# Tuning a Minibinder Against a Pseudomonas LysR Regulator

The surface this binder covers is mostly one face of a helix, together with nearby helical and loop residues, where small and hydrophobic side chains lie among charged ones. It belongs to a LysR family transcriptional regulator from Pseudomonas, and the sequence used here may be just one domain of that protein.

Target sequence: MDRFQEMQVFVTVVEAGGFSVAAHRLNISPASATRAVAALEKRIGVPLLLRNTRSMCLSEVGEYFLSDCRHILERLKEADEGAMSVGLCAPP

Starting 66-residue minibinder: SAKEEAADLAAYQFISMILNGASQAEKVKFVGEFMEEKNLTKEQVLEFLEPDDQKIFLDAYNDYKQ

Modelled complex:
Amino acid sequence: MDRFQEMQVFVTVVEAGGFSVAAHRLNISPASATRAVAALEKRIGVPLLLRNTRSMCLSEVGEYFLSDCRHILERLKEADEGAMSVGLCAPP
Amino acid sequence: SAKEEAADLAAYQFISMILNGASQAEKVKFVGEFMEEKNLTKEQVLEFLEPDDQKIFLDAYNDYKQ
Repeated sequence: MDRFQEMQVFVTVVEAGGFSVAAHRLNISPASATRAVAALEKRIGVPLLLRNTRSMCLSEVGEYFLSDCRHILERLKEADEGAMSVGLCAPP
Repeated sequence: SAKEEAADLAAYQFISMILNGASQAEKVKFVGEFMEEKNLTKEQVLEFLEPDDQKIFLDAYNDYKQ
């Protein structure tokens, strides 16, 4: 799973409040969702979710990273939708 | 559900231990603490693990049961 896909899973897990619900929304397995977030944390080298809590809690880094992920993913969505919406005209 | 949420969190934390190079003893301790504290079955946790991670989990689970 590439880094952008891992970011999407992370954002969805936090917004849904769970890996299973997020996996359902993304049409991936719950196993893929748990693996993706753990792999993303390993790539960054710091925890994004706090361990040993009763519920899902973001770390301080996780809060900042979540905000950045949302911005990056929204910009990608806007670029895709823009290209689809306006048909390409050759620039001068 | 509460059980499903506990199981997915347990799987996530276990995967993190694998990726960070946790010892077999640390993995066995985690399995024991989380399974008993949360009253989870191995099957509930396995649902949230990919096949390679499942093998590692089952190895630790079997050692815990010993």

All structures and binding outcomes here are computed predictions, with no affinity measurements behind them.

In the starting model, the binder's first helix lays Tyr12, Ile15 and Leu19 along the target helix that runs through Thr34, Ala38 and Lys42, while its Glu4 and Asp8 reach target Ser20 and Phe19. Binder Phe48 rests near target Pro30, and binder Glu50 and Asp53 meet target Arg35. Each design is made from the current lead and compared with it, beginning with this starting sequence.

## Design 1: L19R + F48N

With L19R + F48N, predicted affinity decreases sharply. In the lead, binder Leu19 lies against target Ala38 and Lys42, and Phe48, in helix 3, contacts target Ser20, Pro30 and Thr34. The mutant cannot be placed reliably, so its contacts are unknown. Making two hydrophobic contact residues polar plausibly costs packing, but their effects cannot be separated.

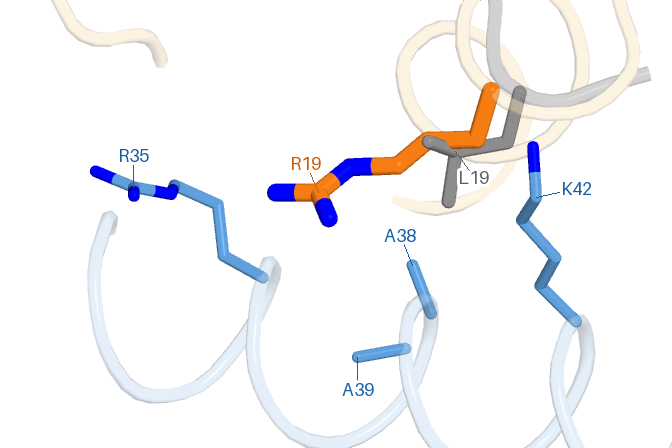
L19R is shown with the old side chain in gray, the new one in orange, and target Arg35, Ala38, Ala39 and Lys42 in blue. These views use one predicted model apiece and draw its polar contacts as dashes; only those that persist from model to model count as bonds in the text.

## Design 2: D8E + D53G

The D8E + D53G design is predicted to bind worse. Glu8 keeps the hydrogen bond to the backbone of target Phe19 and adds bonds to Ser20. In helix 4, however, Gly53 gives up the salt bridge to target Arg35, and binder Glu4 and Phe48 also lose packing. The added hydrogen bonds apparently do not repay these losses.

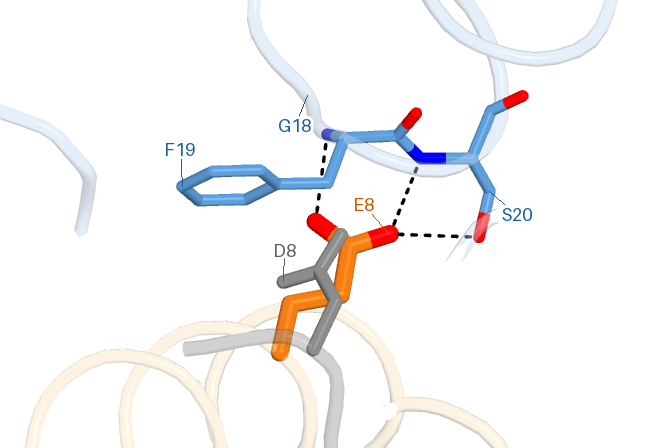
D8E is shown beside target Gly18, Phe19 and Ser20.

## Design 3: F34K

F34K leaves predicted affinity about the same. Binder position 34, in helix 2, makes no lasting target contact as either phenylalanine or lysine, which may explain why so drastic a swap matters little. Binder Tyr12 loses its packing against target Glu41, and the mutation is not kept.

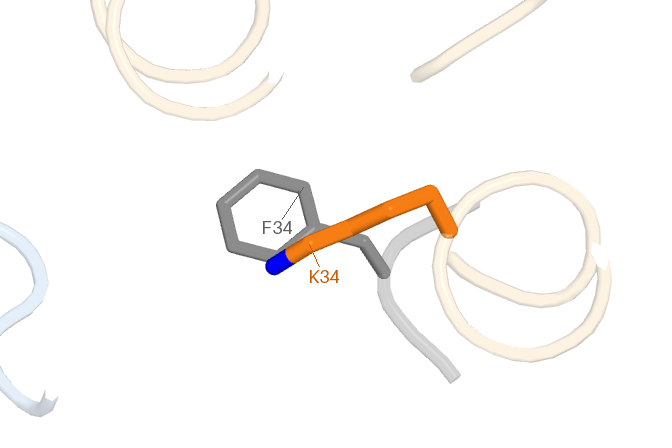
F34K is shown with no target residue near enough to draw.

## Design 4: A11I

A11I is predicted to diminish binding. Ala11, in helix 1, has no persistent target contact, and isoleucine only grazes target Thr34. Binder Asp8 gains hydrogen bonds to target Ser20, but Phe48 loses its packing with target Ser20 and Thr34 and its backbone hydrogen bond to Thr34. The added bulk seems to disturb a neighbor's fit.

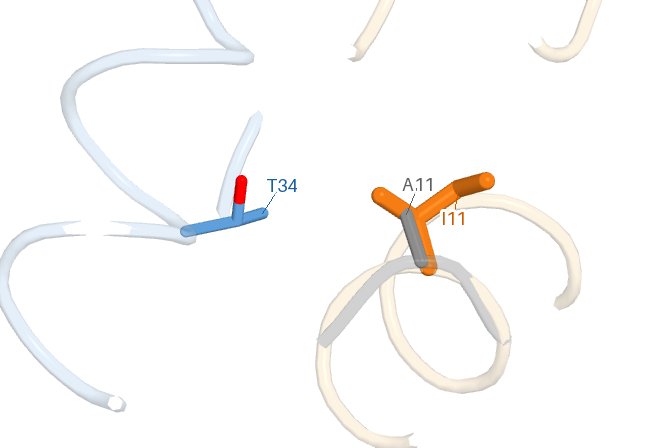
A11I is shown next to target Thr34.

## Design 5: E47A

Predicted binding is essentially unchanged by E47A. Glutamate and alanine at this helix 3 position both merely brush target Pro30 and Ala31, so the acidic group appears to contribute little. The starting sequence remains the current lead.

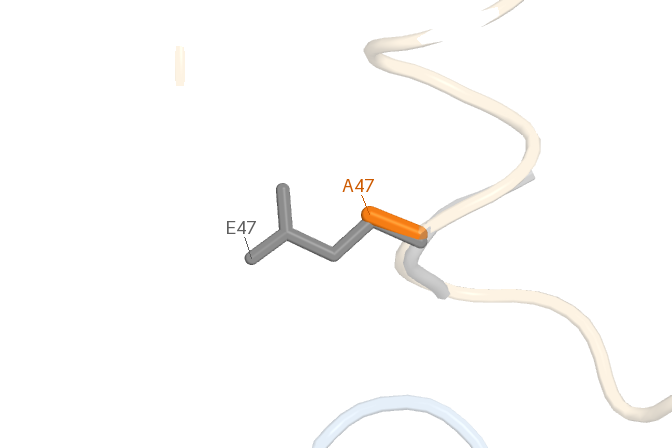
E47A is shown without target residues, none being within drawing range.

## Design 6: L19Q + F48L

The L19Q + F48L design is predicted to bind far worse. No dependable bound arrangement emerges, so the new contacts cannot be read. Glutamine puts a polar group where leucine met target Ala38, and Leu48 lacks the broad ring that lay against target Pro30 and Thr34. Either mutation, or both, could be responsible.

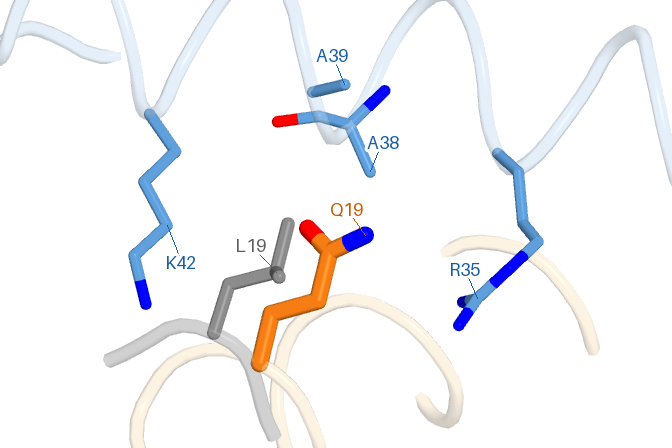
L19Q is shown with target Arg35, Ala38, Ala39 and Lys42.

## Design 7: E4N + E47D

With E4N + E47D, predicted affinity increases, and this design becomes the current lead. Asn4 loses the hydrogen bond and packing that Glu4 made with target Ser20, while Asp47 skims target Pro30 and Ala31 much as glutamate did. These contacts do not explain the gain.

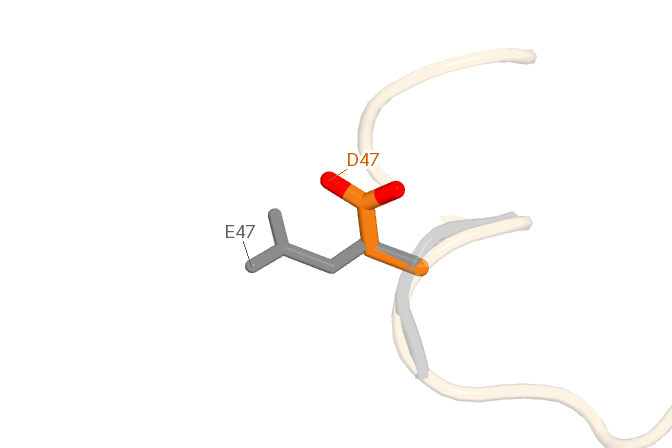
E47D is shown with no target residue close enough to appear.

## Design 8: D47E

Reverting one mutation with D47E makes no appreciable difference to predicted affinity. Both acids sit at the fringe of target Pro30 and Ala31. Because this design differs from the start only by E4N, it points to that mutation as the source of the previous gain. The current lead keeps Asn4 and Asp47.

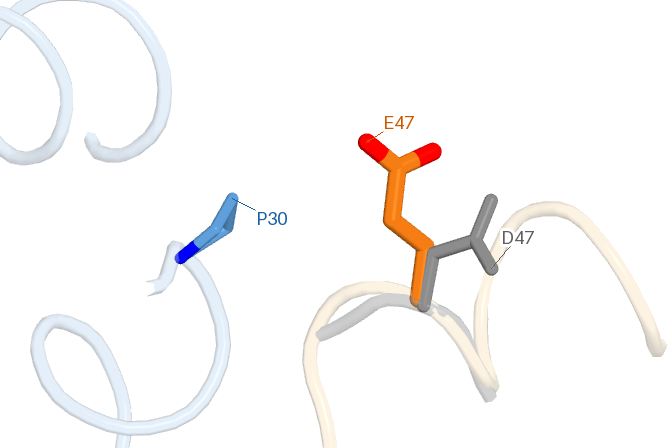
D47E is shown near target Pro30.

## Design 9: I15T

Predicted affinity decreases with I15T. From helix 1, Ile15 spans target Thr34, Arg35 and Ala38. The smaller, more polar threonine loses Thr34, and binder Asp53 no longer nestles against Arg35. This patch probably needs a larger hydrophobic side chain to cover its methyl groups and the arginine's aliphatic stem.

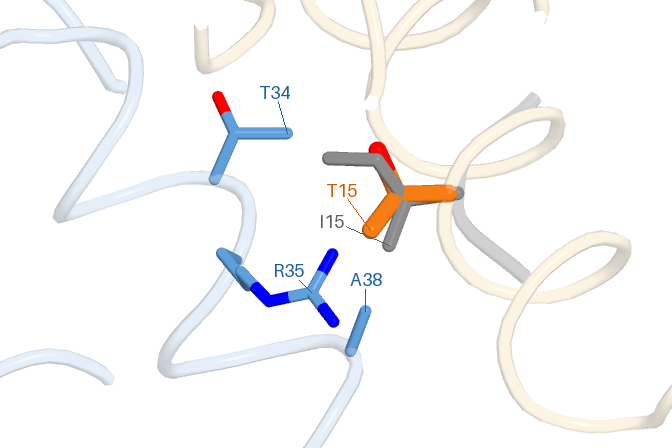
I15T is shown among target Thr34, Arg35 and Ala38.

## Design 10: L19M + E50A

L19M + E50A is predicted to diminish binding greatly. Met19 keeps leucine's contacts and also reaches target Arg35 and Ala39. In the binder loop, though, Glu50 lay along target Ala31 and Arg35 and hydrogen-bonded to Ser32, whereas Ala50 hardly reaches Ala31. Binder Asp53 also loses packing with Arg35. The contacts suggest E50A as the cause, although neither mutation is tested alone.

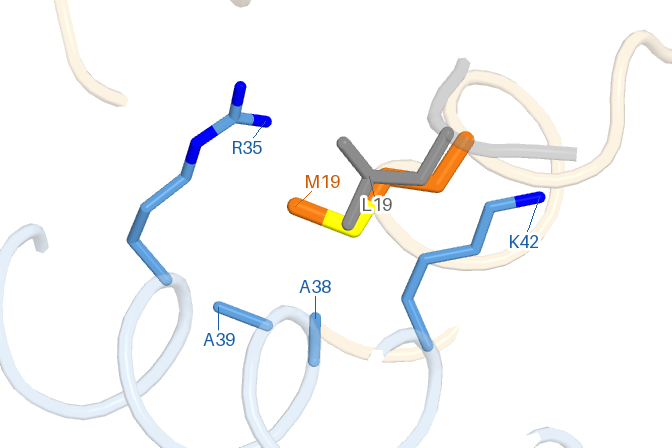
L19M is shown facing target Arg35, Ala38, Ala39 and Lys42.

## Design 11: S16V

The S16V design is predicted to bind about as well as the current lead. Ser16, in helix 1, lightly touches target Ala38 and Glu41. Valine sits more firmly against Ala38, but binder Tyr12 loses packing with Glu41. The two effects may cancel, and serine stays.

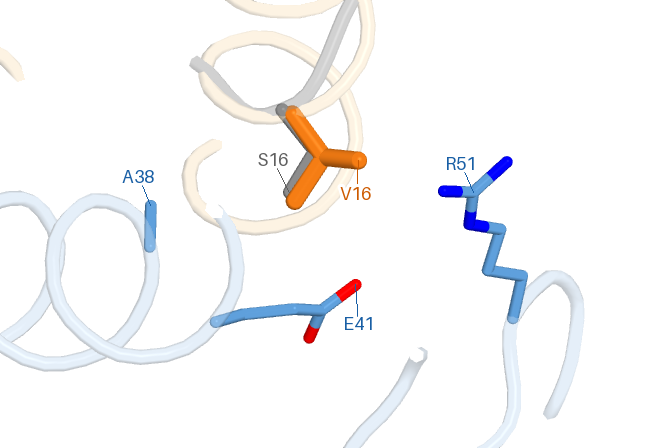
S16V is shown with target Ala38, Glu41 and Arg51.

## Design 12: E50D

With E50D, predicted affinity decreases. Aspartate keeps the charge but is one methylene shorter. It makes only glancing contact with target Ala31 and Arg35 and lacks the hydrogen bond to Ser32, while binder Asp53 again loses packing with Arg35. Negative charge alone seems insufficient here without glutamate's reach.

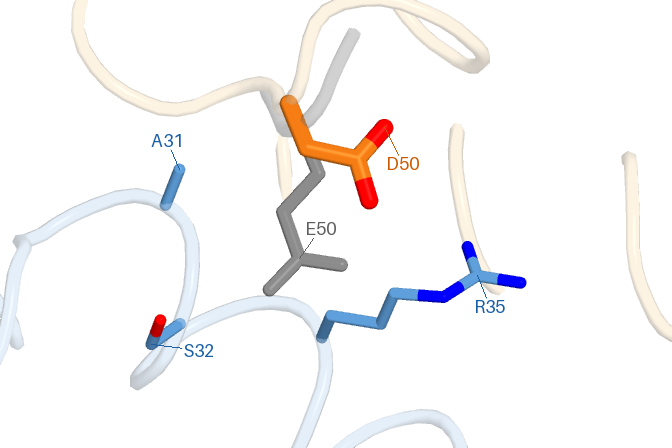
E50D is shown beside target Ala31, Ser32 and Arg35.

## Design 13: D8E + D53S

The pair D8E + D53S is predicted to bind much worse. Glu8 hydrogen-bonds to the backbones of target Phe19 and Ser20, and binder Leu9 gains contact with target Met56. Yet Ser53 cannot form the salt bridge to target Arg35, and binder Phe48 loses packing with target Ser20 and Thr34. As in design 2, the cost could come from the missing charge, the longer side chain at position 8, or both.

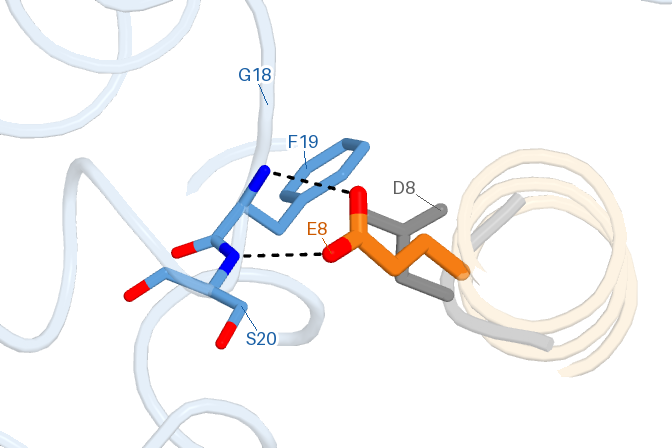
D8E is shown alongside target Gly18, Phe19 and Ser20.

## Design 14: L49Q + E50D

Predicted affinity decreases steeply with L49Q + E50D. Asp50 shows the same weakened contacts as in design 12, and the larger drop implies an added cost from L49Q. Binder position 49 only brushes target Ala31 before and after, so interface contacts do not account for that cost. Perhaps leucine helps hold the binder's loop in shape.

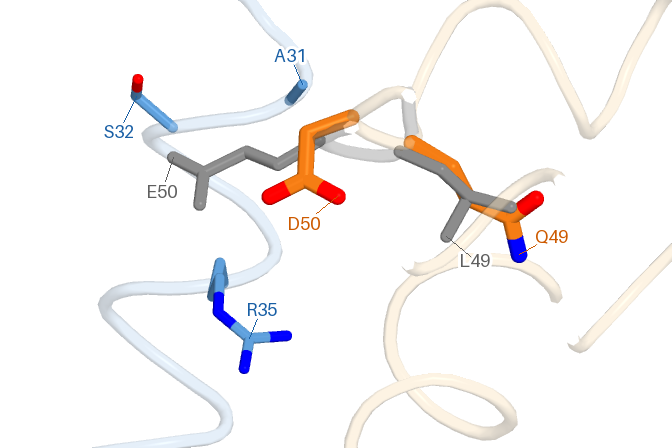
L49Q and E50D are shown with target Ala31, Ser32 and Arg35.

## Design 15: D8G

D8G is predicted to boost binding, and it joins E4N + E47D in the current lead. Glycine gives up aspartate's hydrogen bond and packing with target Phe19, making only faint contact with that residue and Thr34. In exchange, binder Phe48 reaches Phe19, and binder Asn4 and Ser16 hydrogen-bond to target Ser20 and Glu41, respectively. Binder Glu50 loses its bond to target Ser32.

Glycine usually destabilizes a helix, but removing this side chain may let the surrounding residues settle more favorably onto the target.

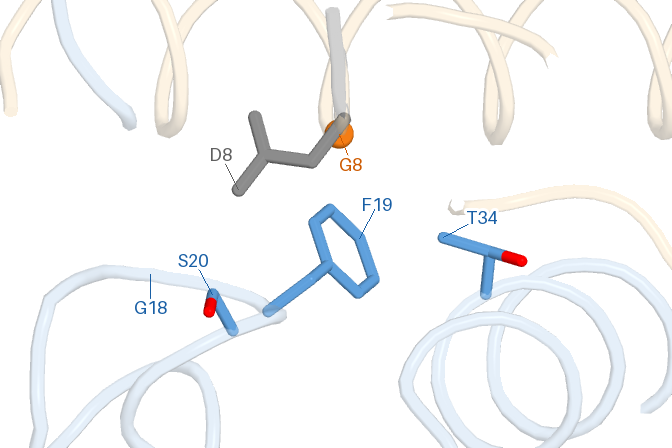
D8G is shown with target Gly18, Phe19, Ser20 and Thr34.

## Design 16: Y12L + D53N

Y12L + D53N is predicted to diminish binding severely. In the lead, Tyr12 contacts target Phe19, Thr34, Val37, Ala38 and Leu49 and hydrogen-bonds to Glu41, while Asp53 pairs with target Arg35. The mutant docks differently, with Leu12 against target Arg3, Met7 and Phe65 and Asn53 bonded to target Asp68. Losing the ring and the charge together probably leaves too little to favor the original site.

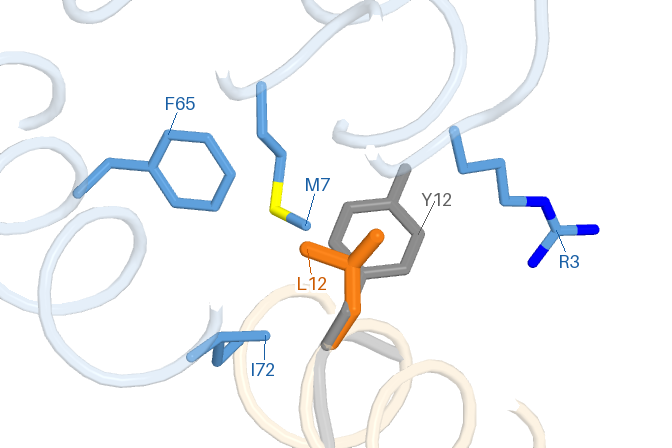
Y12L is shown with the old binder overlaid on the new pose, near target Arg3, Met7, Phe65 and Ile72.

## The final design: E4N + D8G + E47D

Design 15 is the best overall. It is predicted to bind far better than the start, and its interface is modelled with confidence.

Final sequence: SAKNEAAGLAAYQFISMILNGASQAEKVKFVGEFMEEKNLTKEQVLDFLEPDDQKIFLDAYNDYKQ

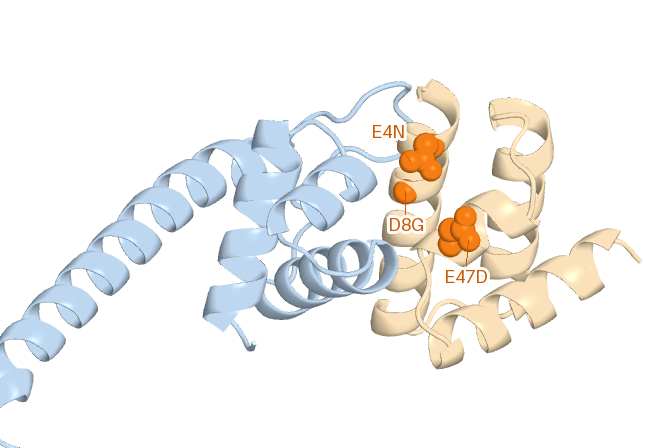
The whole final complex is shown with the target in pale blue, the binder in pale orange, and the E4N, D8G and E47D sites as orange spheres.

## What this target wants from a binder

The predictions favor a hydrophobic face built from binder Tyr12, Ile15, Leu19 and Phe48. In the model, position 12 supplies an aromatic ring that can also hydrogen-bond to target Glu41, positions 15 and 19 supply aliphatic bulk around target Ala38, and position 48 lays a second ring near target Phe19 and Thr34. Only Ile15 is tested alone, so the case for the others rests on contacts and paired mutations.

Around target Arg35, the predictions favor two acids: a long glutamate at binder position 50 and a salt-bridging aspartate at 53, though the latter is also only changed in pairs. Leucine is preferred to glutamine at binder position 49. Near target Phe19 and Ser20, binder Gly8 and Asn4 are favored over the original acids, while binder positions 16, 34 and 47 tolerate the substitutions tried.

For better predicted binding, avoid adding bulk at position 11, shrinking the hydrophobic face or making it polar, and shortening or neutralizing the acids that meet target Arg35.